Mutations in a minibinder against an XRE-family transcriptional regulator

The target was a transcriptional regulator from Pseudomonadota with an XRE-family helix-turn-helix domain, possibly only part of the full protein. Its binding site was a largely nonpolar patch of helices and neighbouring loops, edged by acidic side chains.

Target sequence: MPTKTHVRTYLPATQEALELMGLEIAAARKARKWSETTLAERAGISRSSVQRIERGSPKAEVGMVFELASLLGIPLFGDDRRARLASSREKAPLLPQRIRTSKPKVSDEF

Starting binder, 63 residues: SEEEIRELESLIEFYKALYYFLDRLYEEARARGDEEGMRRYAGLKEEAKKDVRALKAQLRAAQ

Structure prediction before any mutation:
Amino acid sequence: MPTKTHVRTYLPATQEALELMGLEIAAARKARKWSETTLAERAGISRSSVQRIERGSPKAEVGMVFELASLLGIPLFGDDRRARLASSREKAPLLPQRIRTSKPKVSDEF
Amino acid sequence: SEEEIRELESLIEFYKALYYFLDRLYEEARARGDEEGMRRYAGLKEEAKKDVRALKAQLRAAQ
């Protein structure tokens, strides 16, 4: 079993991305005038989990990060969240849909 | 091996989410003419994309 390779360690660049996401989450929470405790209650997680996520801790559970982003209306994927934003259609034209559809050449989607 | 597959799939989805988040930051920087931000976020997007590719290779090897 080659599981000893431990290749799932977060890289430094990924750590910076996590910190940026944590700042976005904190900003969205503050825009709603919610305390960390209120966000935690709404998300069904502990306040310390909220704090870890907002600091960009590499120990934050992936599912909790997704849950907070969804609760705060932060689009991380173009699927369900964009569908909800599209239902507010009058503002949807500002979404980068045009740009995403006109980038067919490079984004091999992974 | 089944647990490993689920873990790899979850990590792949997480790094994809990071990529799309960074892509939004990049587009916002571009809209406001923030060239330093564009370079910063482009670099971070490339690292996340590389991580997704590495994880996909590991997933293939685990199956």
């Amino acid at each position: 079993m080659p599981t000893k390779t431990h290749v799932r360690t977060y890289l430094p660049a990924t750590q910076e991305a996590l910190e940026l996401m944590g700042l976005e989450i904190a900003a969205a929470r503050k825009a709603r005038k919610w305390s960390e405790t209120t966000l935690a209650e709404r998300a069904g997680i502990s306040r310390s989990s909220v704090q870890r996520i907002e600091r960009g801790s590499p120990k934050a559970e992936v599912g909790m990060v997704f849950e907070l982003a969804s609760l705060l209306g932060i689009p991380l994927f173009g699927d369900d969240r964009r569908a909800r934003l599209a239902s507010s259609r009058e503002k949807a034209p500002l979404l980068p849909q045009r740009i995403r559809t006109s980038k067919p050449k490079v984004s091999d989607e992974f | 091996s089944e647990e490993e597959i689920r873990e790899l799939e979850s990590l792949i989805e997480f790094y994809k989410a990071l990529y799309y988040f960074l892509d939004r930051l990049y587009e916002e920087a571009r809209a406001r003419g923030d060239e330093e931000g564009m370079r910063r976020y482009a670099g971070l997007k490339e690292e996340a994309k590389k991580d997704v590719r590495a994880l996909k290779a590991q997933l293939r090897a685990a199956q």

All structures and binding outcomes here were computed, and none was measured in an assay. The binder lay across the site with two helices. Each mutant was made from, and compared with, the parent sequence, meaning the best binder up to that point.

E2M+D51N changed binder Glu2, which had no steady contact, and Asp51, which packed against target Leu11 and hydrogen-bonded to target Thr14. Predicted affinity rose, and the mutant became the parent sequence. In a shifted pose, Asn51 kept the hydrogen bond but not the packing, while Met2 stayed clear of the target. Removing acidic charges may have helped, but neither mutation could be credited alone.

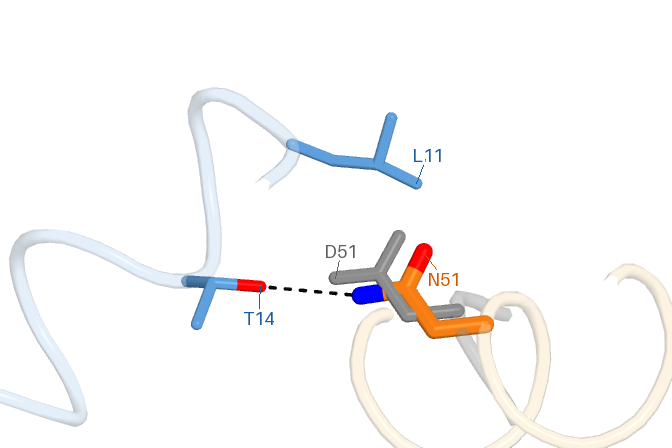
D51N near target Leu11 and Thr14, with the old side chain gray, the new one orange and target residues blue. These views use one predicted model apiece and draw its polar contacts as dashes; a bond that most other predictions lack is treated as absent in the text.

E13A+L22N replaced binder Glu13, which grazed target Phe66, and Leu22, which rested on target Ala17. The mutant ranked far lower, with no reliable binding pose. A polar amide probably suited the methyl group of target Ala17 poorly, although E13A may have contributed.

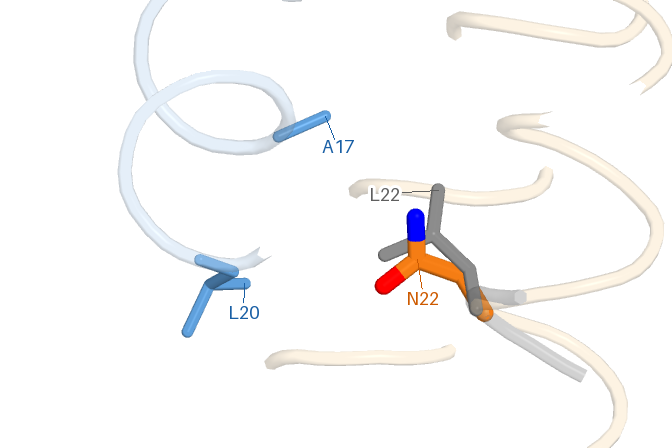
L22N overlaid on the earlier pose, beside target Ala17 and Leu20.

In E3L+L25V+K49R, binder Glu3 had lacked a steady partner, Leu25 had touched target Leu20, and Lys49 had lain against target Glu109 and Phe110. Computed binding went down sharply, and the binder could not be placed with confidence. Valine is shorter than leucine and less suited to helices, one possible cause among the three mutations.

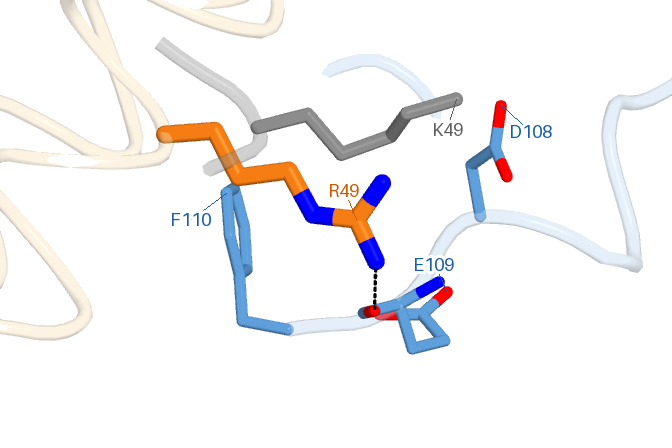
K49R with target Asp108, Glu109 and Phe110.

Y20W+R24L+L25K altered three first-helix residues. Binder Tyr20 had brushed target Leu76, Ser107 and Phe110, Arg24 had formed a salt bridge with target Glu24 and packed against target Pro75, and Leu25 had met target Leu20. A large predicted loss followed, leaving the pose uncertain. Leucine cannot form that salt bridge, and lysine brought charge to a nonpolar contact, so either could have mattered.

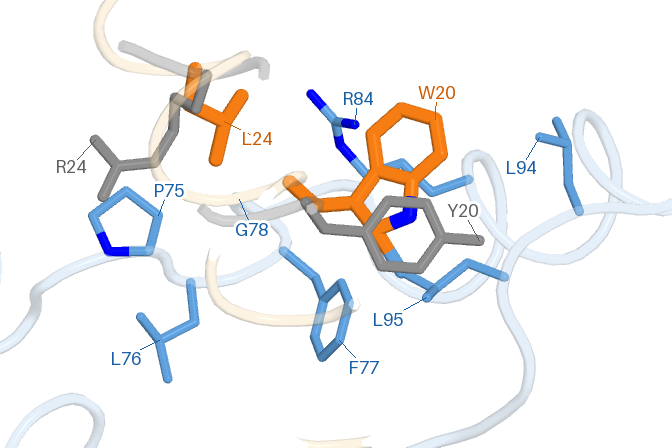
Y20W+R24L near target Pro75, Leu76 and Phe77.

Y20K+R24L+V52L again replaced the lightly engaged Tyr20 and the salt-bridging Arg24, along with binder Val52, which sat against target Phe110. This mutant also ranked far lower and gave no dependable pose. The shared R24L pointed toward the salt bridge, but both mutants had also lost Tyr20.

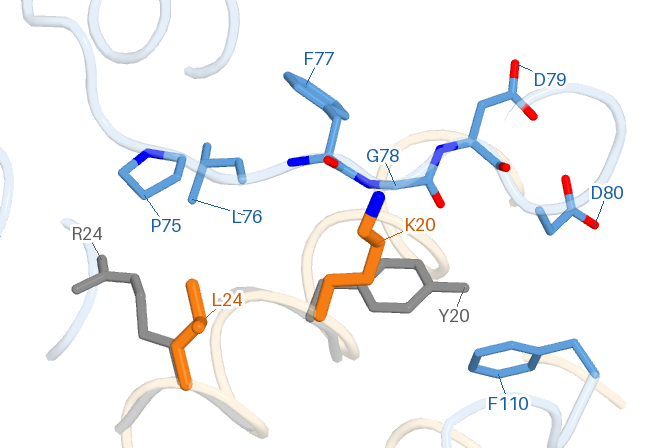
Y20K+R24L overlaid on the earlier pose, near target Pro75, Leu76, Phe77 and Phe110.

A48H enlarged binder Ala48, a second-helix residue with no steady target contact. Predicted affinity fell steeply, and no convincing complex emerged. The ring may have been hard to accommodate in this parent sequence, though the contacts offered no explanation.

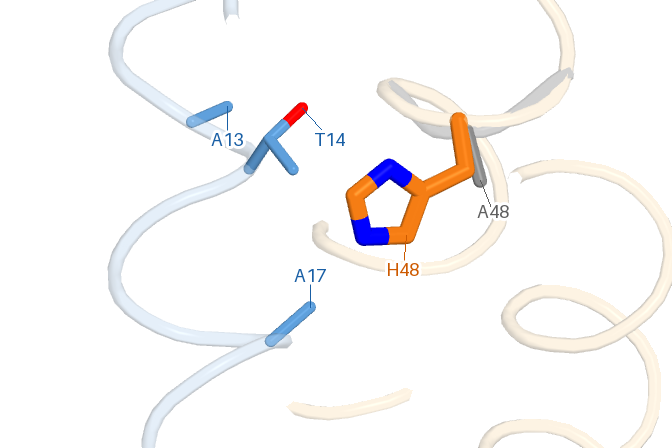
A48H overlaid on the earlier pose, beside target Ala13, Thr14 and Ala17.

Y19F+L22F removed the hydroxyl of binder Tyr19, which packed against target Phe110, and put a ring in place of Leu22, the partner of target Ala17. The result was a large predicted loss with an unresolved pose. Phenylalanine may have been too bulky at position 22, but its effect was not separated from that of Y19F.

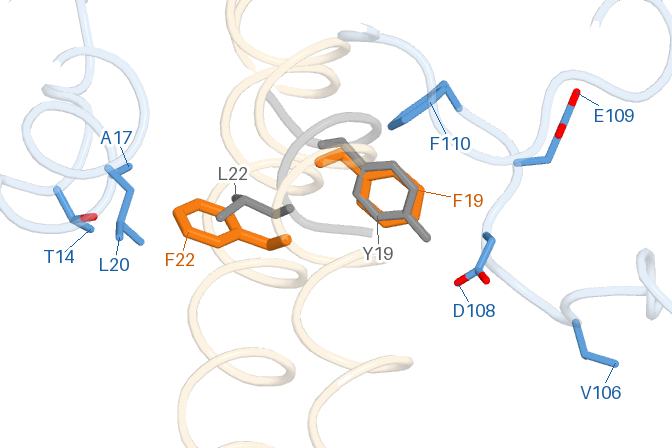
Y19F+L22F with target Ala17, Leu20 and Phe110.

L22T changed only the binder leucine resting on target Ala17. Computed binding went far down, again without a trustworthy pose. Together with the asparagine and phenylalanine mutants, this suggested that the position needed leucine's shape as well as its nonpolar character.

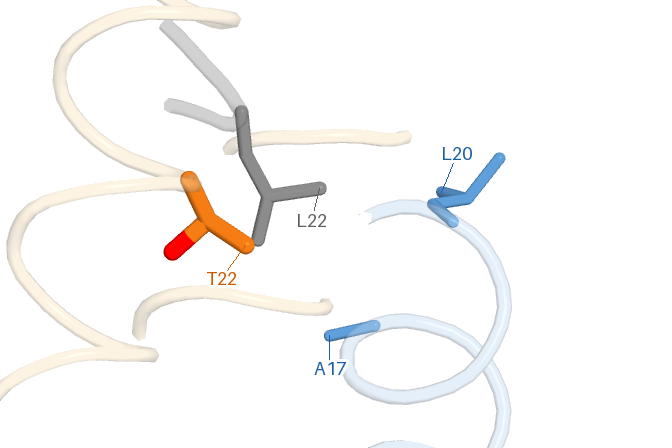
L22T beside target Ala17 and Leu20.

R40L replaced binder Arg40, which formed a salt bridge with target Glu16 and leaned on target Leu20. The mutant ranked much lower, and its placement was unreliable. Leucine could offer nonpolar packing but no positive charge, so the salt bridge was probably important.

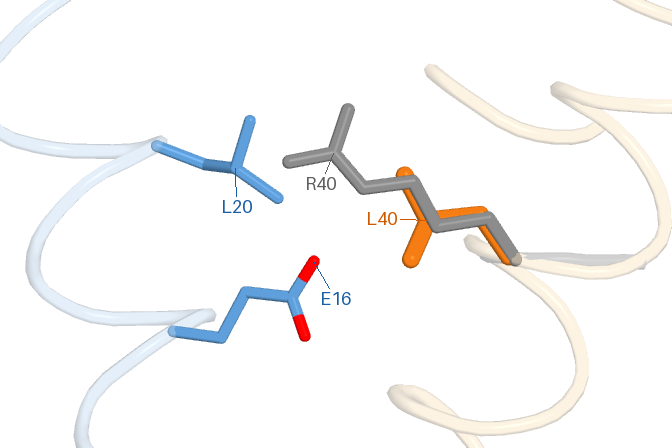
R40L overlaid on the earlier pose, with target Glu16 and Leu20.

L11Q+E13F+A48H changed binder Leu11 and Glu13, which only skimmed target Val62 and Phe66 respectively, and the unengaged Ala48. Predicted affinity rose, and all three mutations were carried forward. In a shifted pose, Phe13 packed against target Phe66, while Gln11 grazed target Arg8. His48 lay against target Ala13 and Thr14 and hydrogen-bonded to the latter. Binder Arg24 and Lys56 gained hydrogen bonds to the backbone of target Pro75 and Phe110, respectively. An aromatic ring plausibly suited target Phe66 better than a carboxylate did. Since A48H alone had caused a large predicted loss, the histidine apparently depended on its companions, perhaps through the altered pose.

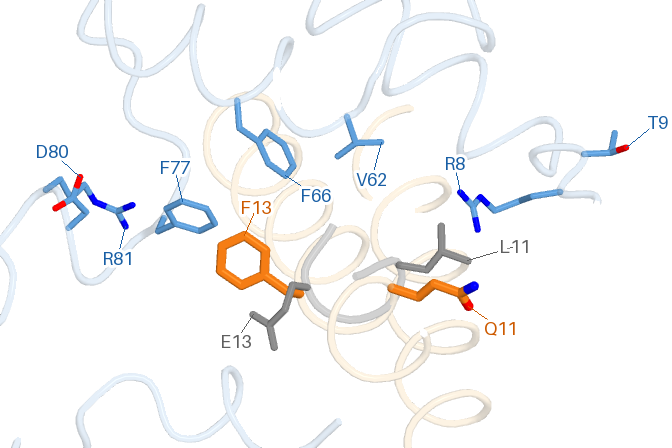
L11Q+E13F near target Arg8, Val62, Phe66 and Phe77.

F21Y+R24F acted on binder Phe21, which packed among target Leu20, Met21 and Leu76, and on Arg24, which engaged target Glu24 and Pro75. Computed binding dropped a long way, and no pose was well supported. Adding a hydroxyl in nonpolar surroundings and removing the arginine's polar bonds were both plausible causes.

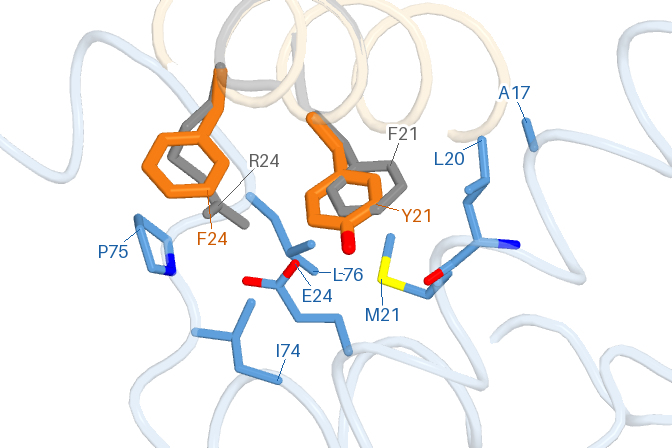
F21Y+R24F overlaid on the earlier pose, with target Leu20, Met21, Glu24, Pro75 and Leu76.

N51I replaced binder Asn51, which by then had no steady target contact. It gave a predicted gain and joined the parent sequence. Ile51 packed against target Leu11, and as the pose shifted, binder Tyr20 met target Phe77. With His48 now bonding to target Thr14, position 51 was probably better used for nonpolar packing.

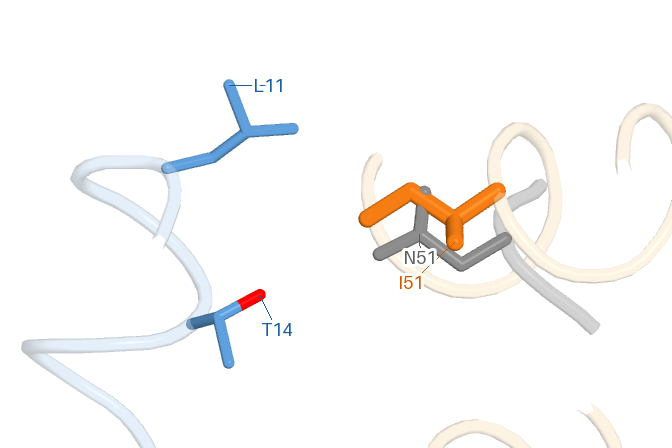
N51I beside target Leu11 and Thr14.

E7A shortened binder Glu7, which had touched target Arg8 in the starting design but no longer did so steadily. The mutant ranked lower. Ala7 made no steady contact either, yet the pose moved: binder Phe21 and Arg24 gained contact with target Leu76, while binder Phe13 left target Phe77 and binder Phe14 left target Phe66. The lost aromatic packing may explain the ranking, but the cause of the movement was unclear.

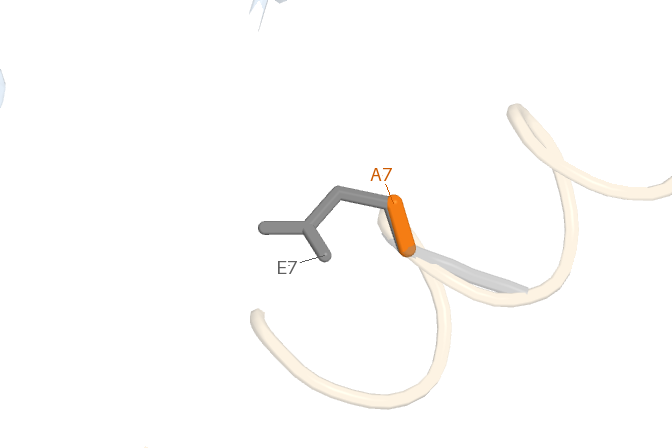
E7A with the old binder overlaid on the new pose and no target residue close enough to draw.

F21M exchanged the binder ring lying against target Leu20, Met21 and Glu24 for a flexible chain. Predicted affinity fell greatly, and the binding arrangement became uncertain. Nonpolar character alone was seemingly insufficient, and with the earlier tyrosine mutant this suggested a preference for a plain, rigid ring.

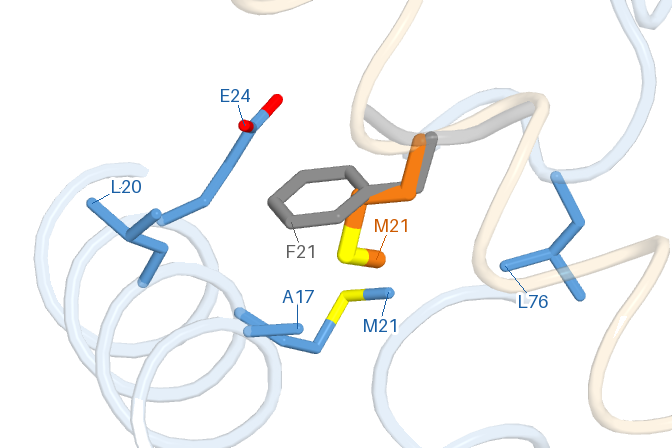
F21M overlaid on the earlier pose, among target Leu20, Met21, Glu24 and Leu76.

A17G removed the methyl group of binder Ala17, which nestled against target Phe66 and Phe77. Computed binding went down. Gly17 retained only a glancing contact with target Phe77, and binder Phe14 lost its packing against target Thr14. Glycine probably left a gap and may also have loosened the helix.

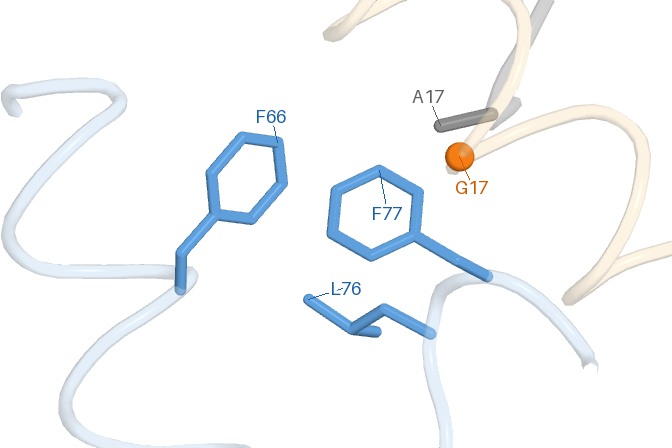
A17G with target Phe66, Leu76 and Phe77.

Y15R+K16H replaced binder Tyr15, which packed against target Thr14, and Lys16, which lay along target Phe110. The predicted loss was large. Both new residues kept those partners, and Arg15 even added a hydrogen bond to target Thr14. However, the pose shifted, binder Phe14 parted from target Tyr10 and Thr14, and His48 lost its hydrogen bond. The new bond apparently did not make up for this disruption.

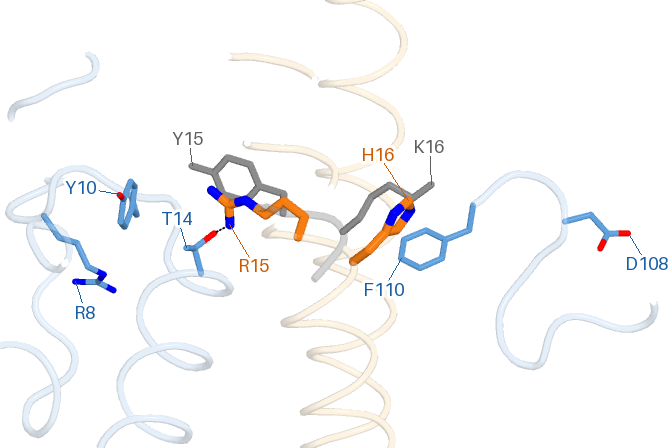
Y15R+K16H near target Tyr10, Thr14, Asp108 and Phe110.

E7R+F14E+L25R changed the unengaged binder Glu7, Phe14, which sat among target Tyr10, Thr14, Leu18, Val62 and Phe66, and Leu25, which touched target Leu20. The mutant ranked far lower and had no credible pose. Placing charges at nonpolar contacts, especially the pocket around binder Phe14, was the likely cost, although no mutation was isolated.

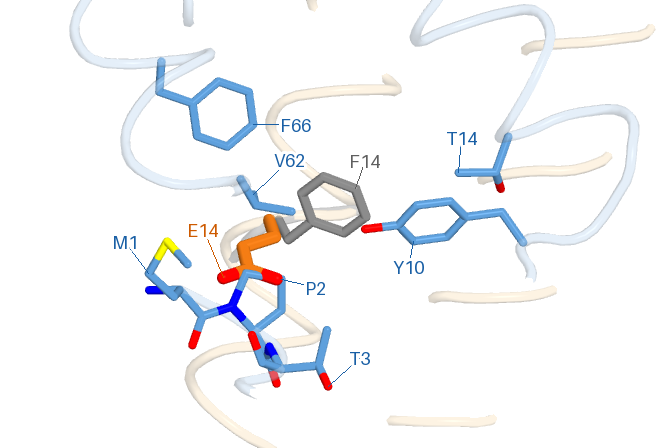
F14E overlaid on the earlier pose, among target Tyr10, Thr14, Val62 and Phe66.

The best design was the parent sequence established by N51I, which differed from the start by E2M+L11Q+E13F+A48H+D51I. It ranked far higher than the starting binder, and its interface was predicted with confidence.

Final binder: SMEEIRELESQIFFYKALYYFLDRLYEEARARGDEEGMRRYAGLKEEHKKIVRALKAQLRAAQ

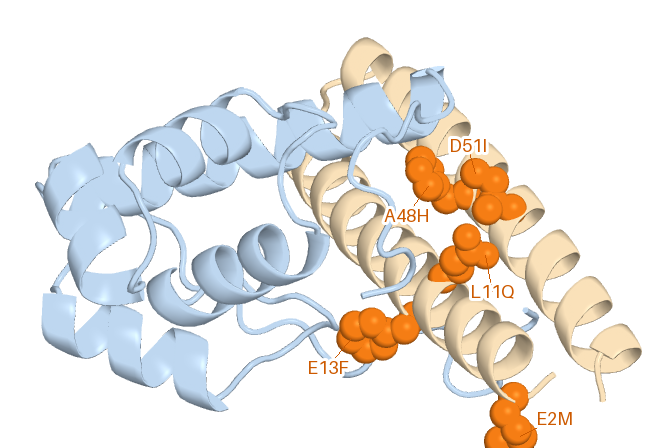
The whole final complex, with the target pale blue, the binder pale orange and side chains that differ from the start as orange spheres.

The predictions favored a closely fitted nonpolar face on the binder's first helix. Phe13 and a small Ala17 met target Phe66 and Phe77, Phe14 filled the pocket by target Leu18 and Val62, and Phe21 covered target Leu20 and Met21. Leucines at 18 and 22 met target Ala17, and Leu25 met target Leu20. On the second helix, Ile51 was favored against target Leu11, and His48 by target Thr14 only in company with L11Q+E13F. Binder Lys16, Tyr19, Lys49, Val52, Arg53 and Lys56 surrounded target Phe110.

At the edges, the predictions favored binder Arg40 opposite target Glu16 and, less conclusively, Arg24 opposite target Glu24, while binder Asp23 paired with target Lys103. Single mutations argued most directly against removing Arg40, replacing Phe21 or Leu22, reducing Ala17 to glycine, or trimming Glu7. Combined mutants also cautioned against charges at positions 14 and 25 and against replacing Tyr15 and Lys16 together.